A surface that mixes charged side chains with exposed aromatic and aliphatic ones poses a chemical problem: a binder must cover the greasy patches without leaving polar groups buried and unpartnered. Such a surface, formed by helices and loops of a DUF433 domain-containing protein from Planctomycetota, was the site for an antibody Fv. All structures and binding effects described here were predicted by a model, and none was measured experimentally.

Target sequence: MTMTASWISKKPDRCGGDACIRETRIPVWVLVNYRRLGASDADVLRAYPGLTPADLEAAWEYAAASLAEIDSDIRENEEGAAGFVE

Starting Fv: VH: EVQLVQSGAEVKKPGESLKISCKGSGYNFKYFWIGWVRQMPGKGLEWMGDILPKYDLITYSEKFKVQVTISADKSISTAYLQWSSLKASDTAMYYCARLPYVDGTPLMGPLGYWGQGTLVTVSS VL: DIVMTQTPLSLSVTPGQPASISCRSSQSLQLSGGLTPLHWYLQKPGQSPQLLIYKVSNRFSGVPDRFSGSGSGTDFTLKISRVEAEDVGVYYCSQSPLGQHTFGQGTKVEIK

The two are predicted to dock like this:
């Protein structure tokens, strides 16, 4: 059985160990953040034209199974940016 | 305060390579997208692409994706725009710009902070 | 790609009078969650562009309240309630909902 979650990688040299789509540099947490802000799958695919609908399915499946991890990634990046909000 | 300081003006000949820089200060460089915008003499603004330095995640304009290379060096808070072989039609002002962190996502945000520009002149 | 069309392309305004600039997109800029990443910039003569309005109607830090933005879908407007000498320059609208930023062609505002 081929699992779409196998399309998620955590390579140190791509995303610093964060979960990313296949061999891309696109972190799953970025896609999840887009979705939480109201972007549809179609909106995301327009923003990242190298991705496919299957890539998004894999990302959503991974996020659903790893919610604490993804929430932690989002918080880390919000905290890194938050001191500079205008 | 957020500052983007670009490298100085360049006068080049067709076929030469060039790498211009944009150094960010006053913020945590790796967390913010830096974009590059071209303005040809007497013309409007054209987005060329951007980079999120934390991931070296690069998005190119379709028009520019084979013409330039965008990169960053997080250790010195610097983004780069690079040509392997300049053409006379590359003569323009080039701006870098950083997205402000508004509403939780930099990808849909505006270009809130701009560098001073780098004038590139390519002529025989 | 989304095309951004500004009208007029140039405007001569008496000091103290209002100005209005229209921006039309080739397709709706509204994302399915309601967010509309439509922004306005001013490039004063000899200067870098500066952000004025983001997400249709939000003034960026330090922007005077004589600037306002409005619109939805494909039609957007920047208004300057009373044009001052420092407001001269070229105004650009732009969109960024797809990670592919596009600018309108610009509107030059001059004082008569």
């Amino acid at each position: 059985m081929t699992m779409t979650a196998s399309w998620i990688s955590k390579k140190p040299d791509r995303c610093g160990g964060d979960a990313c789509i296949r061999e891309t540099r696109i972190p799953v947490w970025v896609l999840v953040n887009y979705r939480r802000l109201g972007a549809s799958d179609a909106d995301v695919l327009r923003a990242y034209p190298g991705l496919t609908p299957a890539d998004l399915e894999a990302a959503w499946e991974y996020a659903a199974a790893s919610l604490a991890e993804i929430d932690s990634d989002i918080r880390e990046n919000e905290e890194g940016a938050a001191g500079f909000v205008e | 305060e957020v500052q983007l300081v670009q490298s100085g003006a360049e006068v080049k000949k067709p076929g030469e390579s060039l790498k211009i820089s944009c150094k960010g200060s006053g913020y945590n460089f790796k967390y913010f997208w830096i974009g590059w915008v071209r303005q040809m003499p007497g013309k409007g603004l054209e987005w060329m692409g951007d980079i999120l330095p934390k991931y070296d995640l690069i998005t190119y304009s379709e028009k520019f994706k084979v013409q330039v290379t965008i990169s960053a060096d997080k250790s010195i808070s610097t983004a780069y725009l690079q040509w392997s072989s300049l053409k006379a039609s590359d003569t323009a002002m080039y701006y870098c710009a950083r997205l402000p962190y508004v509403d939780g996502t930099p990808l849909m945000g505006p270009l809130g902070y701009w560098g001073q520009g780098t004038l590139v002149t390519v002529s025989s | 790609d989304i095309v951004m069309t500004q009208t007029p392309l140039s405007l001569s305004v008496t000091p103290g009078q209002p100005a209005s600039i229209s921006c039309r997109s080739s397709q709706s800029l509204q994302l399915s969650g309601g967010l509309t990443p439509l922004h306005w910039y001013l490039q004063k003569p000899g200067q870098s562009p500066q952000l004025l309005i983001y997400k249709v109607s939000n003034r960026f830090s330090g922007v005077p309240d004589r600037f306002s933005g409005s619109g939805s879908g494909t039609d957007f407007t920047l208004k300057i309630s009373r044009v001052e000498a420092e407001d001269v320059g070229v105004y650009y609208c732009s969109q960024s909902p797809l990670g592919q930023h596009t600018f309108g062609q610009g509107t030059k505002v001059e004082i008569k």

Numbering runs sequentially along each chain. Binder residues are marked heavy or light, and unmarked residues belong to the target. Each mutant was made from, and compared with, the incumbent, the best design so far.

The first mutant carried leucine in place of heavy Tyr55, in CDR-H2. The tyrosine had nestled against Cys15, Asp18, Pro27 and Trp29, hydrogen bonding to Asp18 and Trp29 and, through its backbone, to Arg25. What the edit did to predicted binding was weaken it. Leucine kept most of the packing but none of these bonds, and neighbouring heavy Lys54 lost hold of Asn77. Hydrophobic contact alone seemed insufficient here.

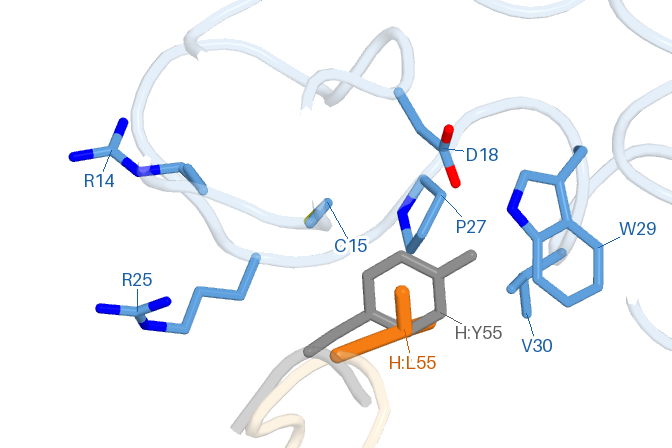
Leucine (orange, new) in place of heavy Tyr55 (gray, old), with target residues including Asp18 and Trp29 in blue. Throughout, dashed lines are the polar contacts of just the one model drawn; the description keeps to bonds found in a majority of the models.

The next mutant had tyrosine in place of heavy Asp56 and aspartate in place of heavy Leu57. The former had rested on Arg25, while the latter grazed Arg25, Ile26, Pro27 and Tyr48. Relative to the incumbent, the pair greatly weakened the modelled association. No reliable bound structure emerged. Removing an acid beside arginine or adding one near nonpolar residues could have been responsible.

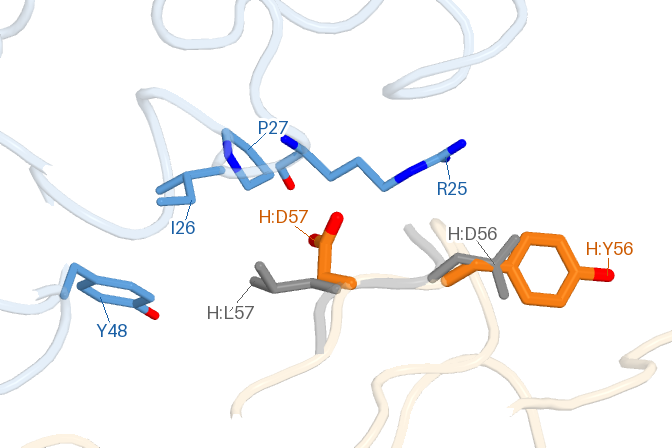
Heavy Tyr56 and heavy Asp57, laid onto the earlier design's pose near Arg25, Ile26, Pro27 and Tyr48.

Isoleucine was then put in place of heavy Tyr55, the partner of Asp18 and Trp29. With this edit, the Fv was predicted to rank below the incumbent as a binder. Isoleucine retained only Cys15 and Pro27, presumably lacking both the ring's reach and its hydroxyl.

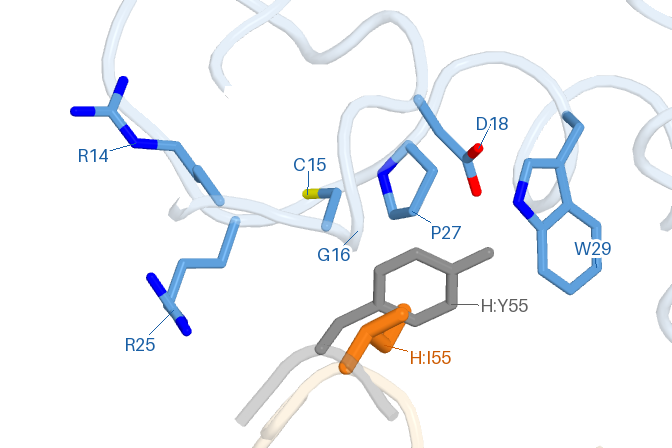
Isoleucine in place of heavy Tyr55, with Cys15, Pro27 and Trp29.

Evaluated next was serine in place of light Leu31, a CDR-L1 residue lying against Asp43. The result was computed to bind about as tightly as the incumbent. Serine only brushed Gly38 and Asp43, suggesting that the leucine's contact had been worth little.

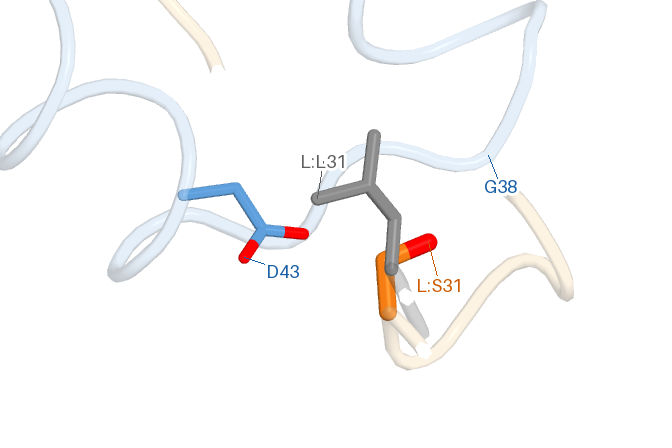
Serine in place of light Leu31, near Gly38 and Asp43.

In CDR-H1, tryptophan went in place of heavy Gly26, which had scarcely reached Phe84. The edit left predicted binding essentially as it was. The indole made equally marginal contact, so its bulk apparently went unused.

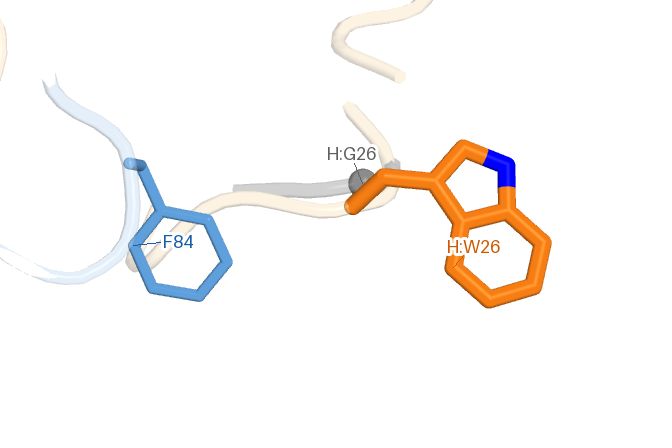
Tryptophan in place of heavy Gly26, near Phe84.

In CDR-L3, valine stood in place of light Leu98, which had leaned on Ala47. Relative to the incumbent, this did not appreciably alter the modelled association. Valine met Tyr34, Asp43 and Ala47, while heavy Asn28 parted from Phe84. The wider local contact brought no evident benefit.

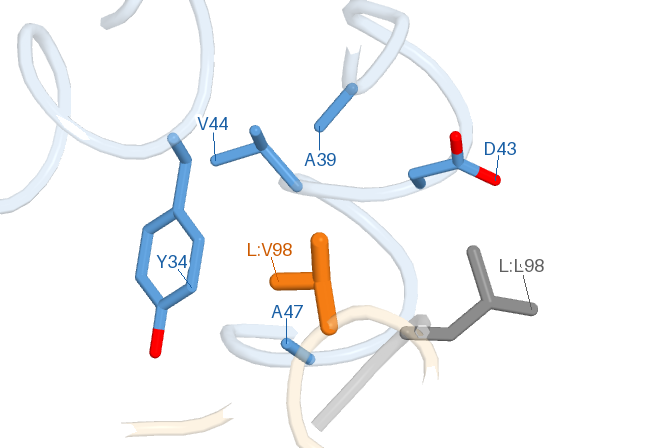
Valine in place of light Leu98 near Tyr34, Asp43 and Ala47, with the old binder laid onto the new pose.

A double mutant had threonine in place of heavy Tyr55, beside Asp18 and Trp29, and arginine in place of heavy Tyr113, a CDR-H3 residue that had touched and hydrogen bonded to Glu86. With these edits, the predicted rank fell below the incumbent's. Arginine formed a salt bridge with Glu86, whereas threonine kept only Cys15 and Pro27. The lost CDR-H2 bonds were a plausible cause, although neither edit was tested alone.

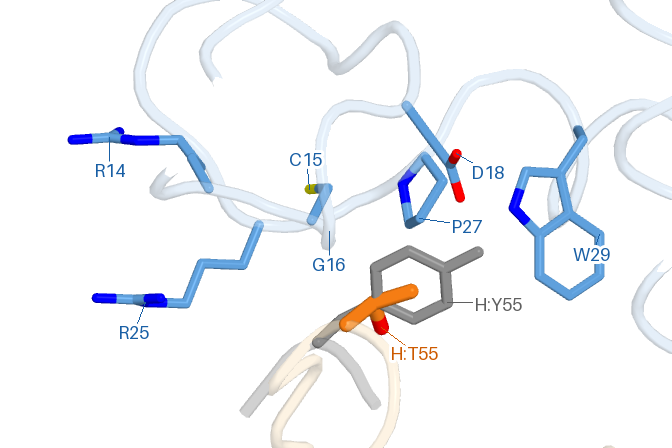
Threonine in place of heavy Tyr55, with Cys15, Asp18 and Pro27.

Next came phenylalanine in place of heavy Tyr31, whose ring lay across Asn77, Gly80 and Ala81 from CDR-H1. The mutant was computed to be a looser binder than the incumbent. Phenylalanine kept Asn77 and Gly80 but lost Ala81, so the hydroxyl may have helped seat the ring.

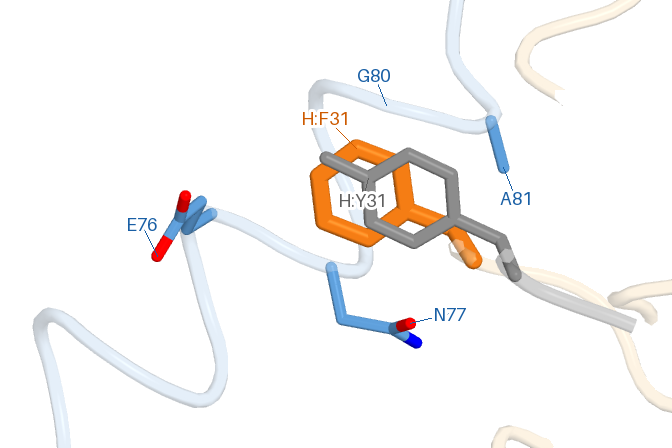
Phenylalanine in place of heavy Tyr31, with Asn77, Gly80 and Ala81.

Glutamine in place of heavy Tyr55 substituted a flexible amide for the phenol that bonded Asp18 and Trp29. Its predicted effect was to weaken binding. Glutamine touched Cys15 and Trp29 and still bonded Asp18, but lost Pro27 and the other hydrogen bonds. Polarity apparently replaced only part of what tyrosine supplied.

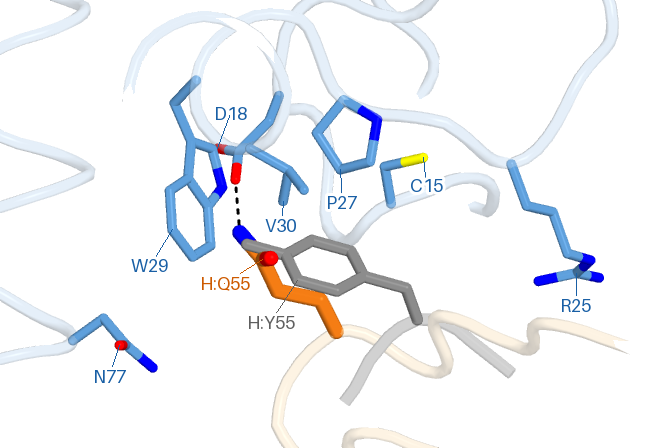
Glutamine in place of heavy Tyr55, with Cys15, Asp18 and Trp29.

Glycine in place of light Leu98 removed the side chain resting on Ala47. The modelled association stayed near the incumbent's. Glycine merely skimmed Ala47, implying, as valine had, that leucine was dispensable here.

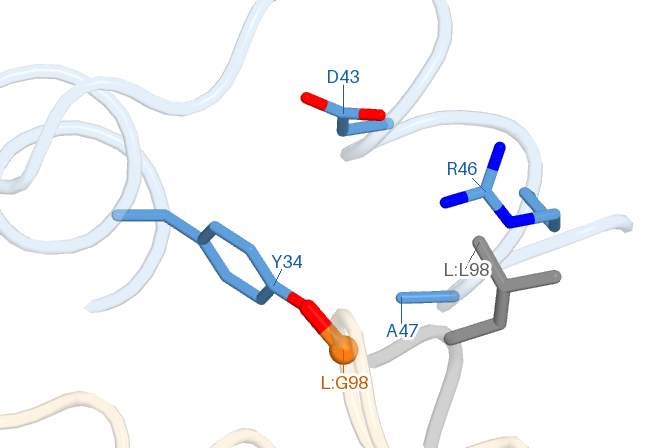
Glycine in place of light Leu98, with Asp43 and Ala47.

In CDR-H3, glutamine went in place of heavy Pro106, which had no persistent target contact. With this edit, the Fv was predicted to rank above the incumbent, still the starting design, and it became the new incumbent. Glutamine hardly touched Ala81, but heavy Leu107 gained Leu37 and heavy Met108 gained Ala39. Releasing proline's backbone constraint probably let these hydrophobic neighbours settle against the target.

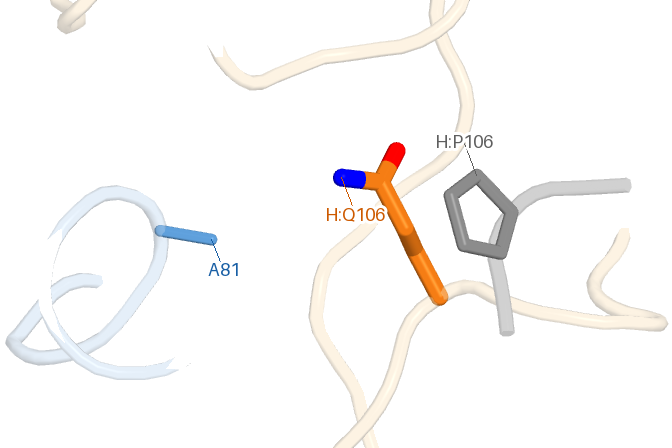
Glutamine in place of heavy Pro106, near Ala81.

On that background, proline was evaluated in place of heavy Tyr113, the partner of Glu86. The mutant was expected to bind about as tightly as the incumbent and was not retained. Proline made no lasting contact, and heavy Tyr101 lost a backbone hydrogen bond to Glu86. That terminal glutamate may have been too mobile to offer much anchorage.

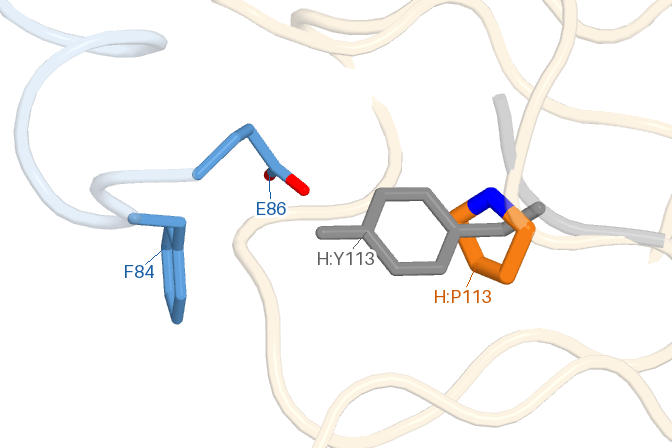
Proline in place of heavy Tyr113, with Phe84 and Glu86.

Another mutant combined arginine in place of heavy Tyr31 with phenylalanine in place of light Leu98. The tyrosine had covered Asn77, Gly80 and Ala81, and the leucine by now touched Tyr34, Asp43, Val44 and Ala47. What the pair did to predicted binding was weaken it. Phenylalanine met Tyr34, Ala39 and Asp43. Arginine engaged Glu76 and its backbone, while heavy Lys54 lost its Glu76 salt bridge and its Asn77 contacts. Competition between the two cations was a possible explanation, though the edits were not separated.

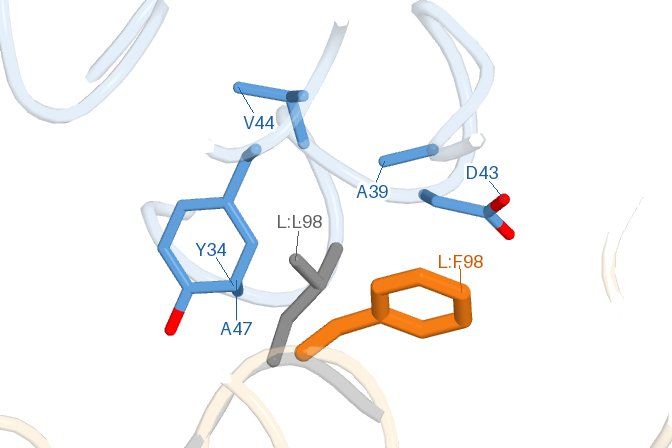
Phenylalanine in place of light Leu98, with Tyr34, Ala39 and Asp43.

Serine in place of heavy Tyr55 was then paired with arginine in place of light Ser32, in CDR-L1. The tyrosine's hydrogen bonds now included Asn77, and light Ser32 had bonded the backbone of Gly38. Relative to the incumbent, the pair strengthened the modelled association, and both edits were carried forward. Heavy Ser55 touched only Cys15, although heavy Trp33 gained Trp29 and heavy Lys54 paired with Asp18. Light Arg32 kept the backbone bond to Gly38, lay against that residue and bonded the backbone of Ala39. One edit could have masked a cost of the other.

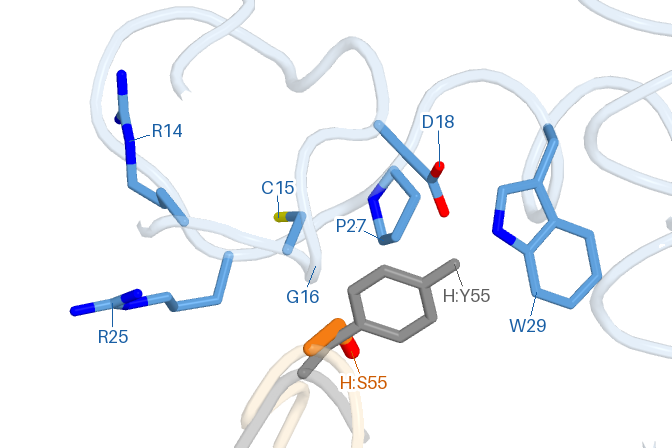
Serine in place of heavy Tyr55, with Cys15, Asp18 and Trp29.

Tyrosine was then put in place of heavy Ser55, whose sole partner was Cys15. With this edit, the Fv was predicted to rank above the incumbent and succeeded it. The ring regained its packing and its bonds to Asp18, Trp29 and Asn77, and the backbone bond to Arg25 returned. This mutant differed from the earlier heavy Gln106 incumbent only by light Arg32, which isolated the arginine as favourable. It may have suited the exposed carbonyls where a target helix ended.

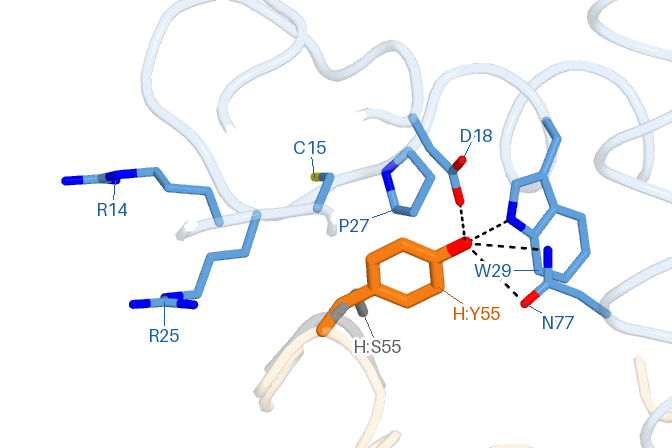
Tyrosine in place of heavy Ser55, with Asp18, Trp29 and Asn77.

This design was the best overall. It carried glutamine in place of heavy Pro106 and arginine in place of light Ser32, and was predicted to bind far better than the start.

Final Fv: VH: EVQLVQSGAEVKKPGESLKISCKGSGYNFKYFWIGWVRQMPGKGLEWMGDILPKYDLITYSEKFKVQVTISADKSISTAYLQWSSLKASDTAMYYCARLPYVDGTQLMGPLGYWGQGTLVTVSS VL: DIVMTQTPLSLSVTPGQPASISCRSSQSLQLRGGLTPLHWYLQKPGQSPQLLIYKVSNRFSGVPDRFSGSGSGTDFTLKISRVEAEDVGVYYCSQSPLGQHTFGQGTKVEIK

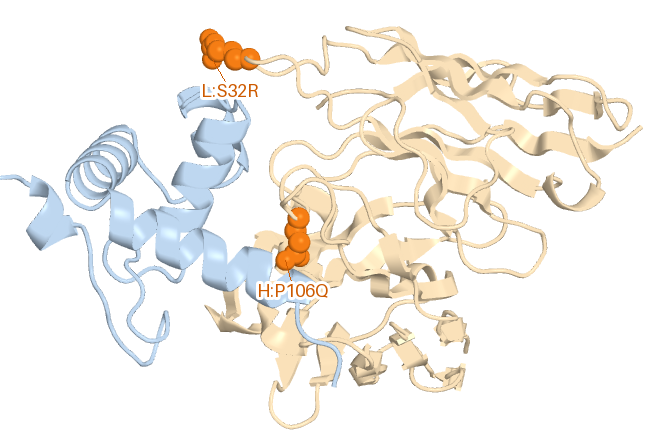
The final complex, with the target pale blue, the binder pale orange, and heavy Gln106 and light Arg32 as orange spheres.

The predictions favoured tyrosine at heavy 55, combining a ring against Pro27 and Trp29 with hydrogen bonding to Asp18. They also favoured tyrosine at heavy 31, with heavy Lys54 free to engage Glu76 and Asn77. Glutamine was preferred to proline at heavy 106, beside the hydrophobic heavy Leu107 and heavy Met108 that covered Tyr34 and Leu37, and arginine was preferred at light 32, against Gly38. Heavy 26, heavy 113, light 31 and light 98 tolerated the single edits tried. The changes to avoid, by these predictions, were replacing either favoured tyrosine and introducing tyrosine and aspartate together at heavy 56 and 57.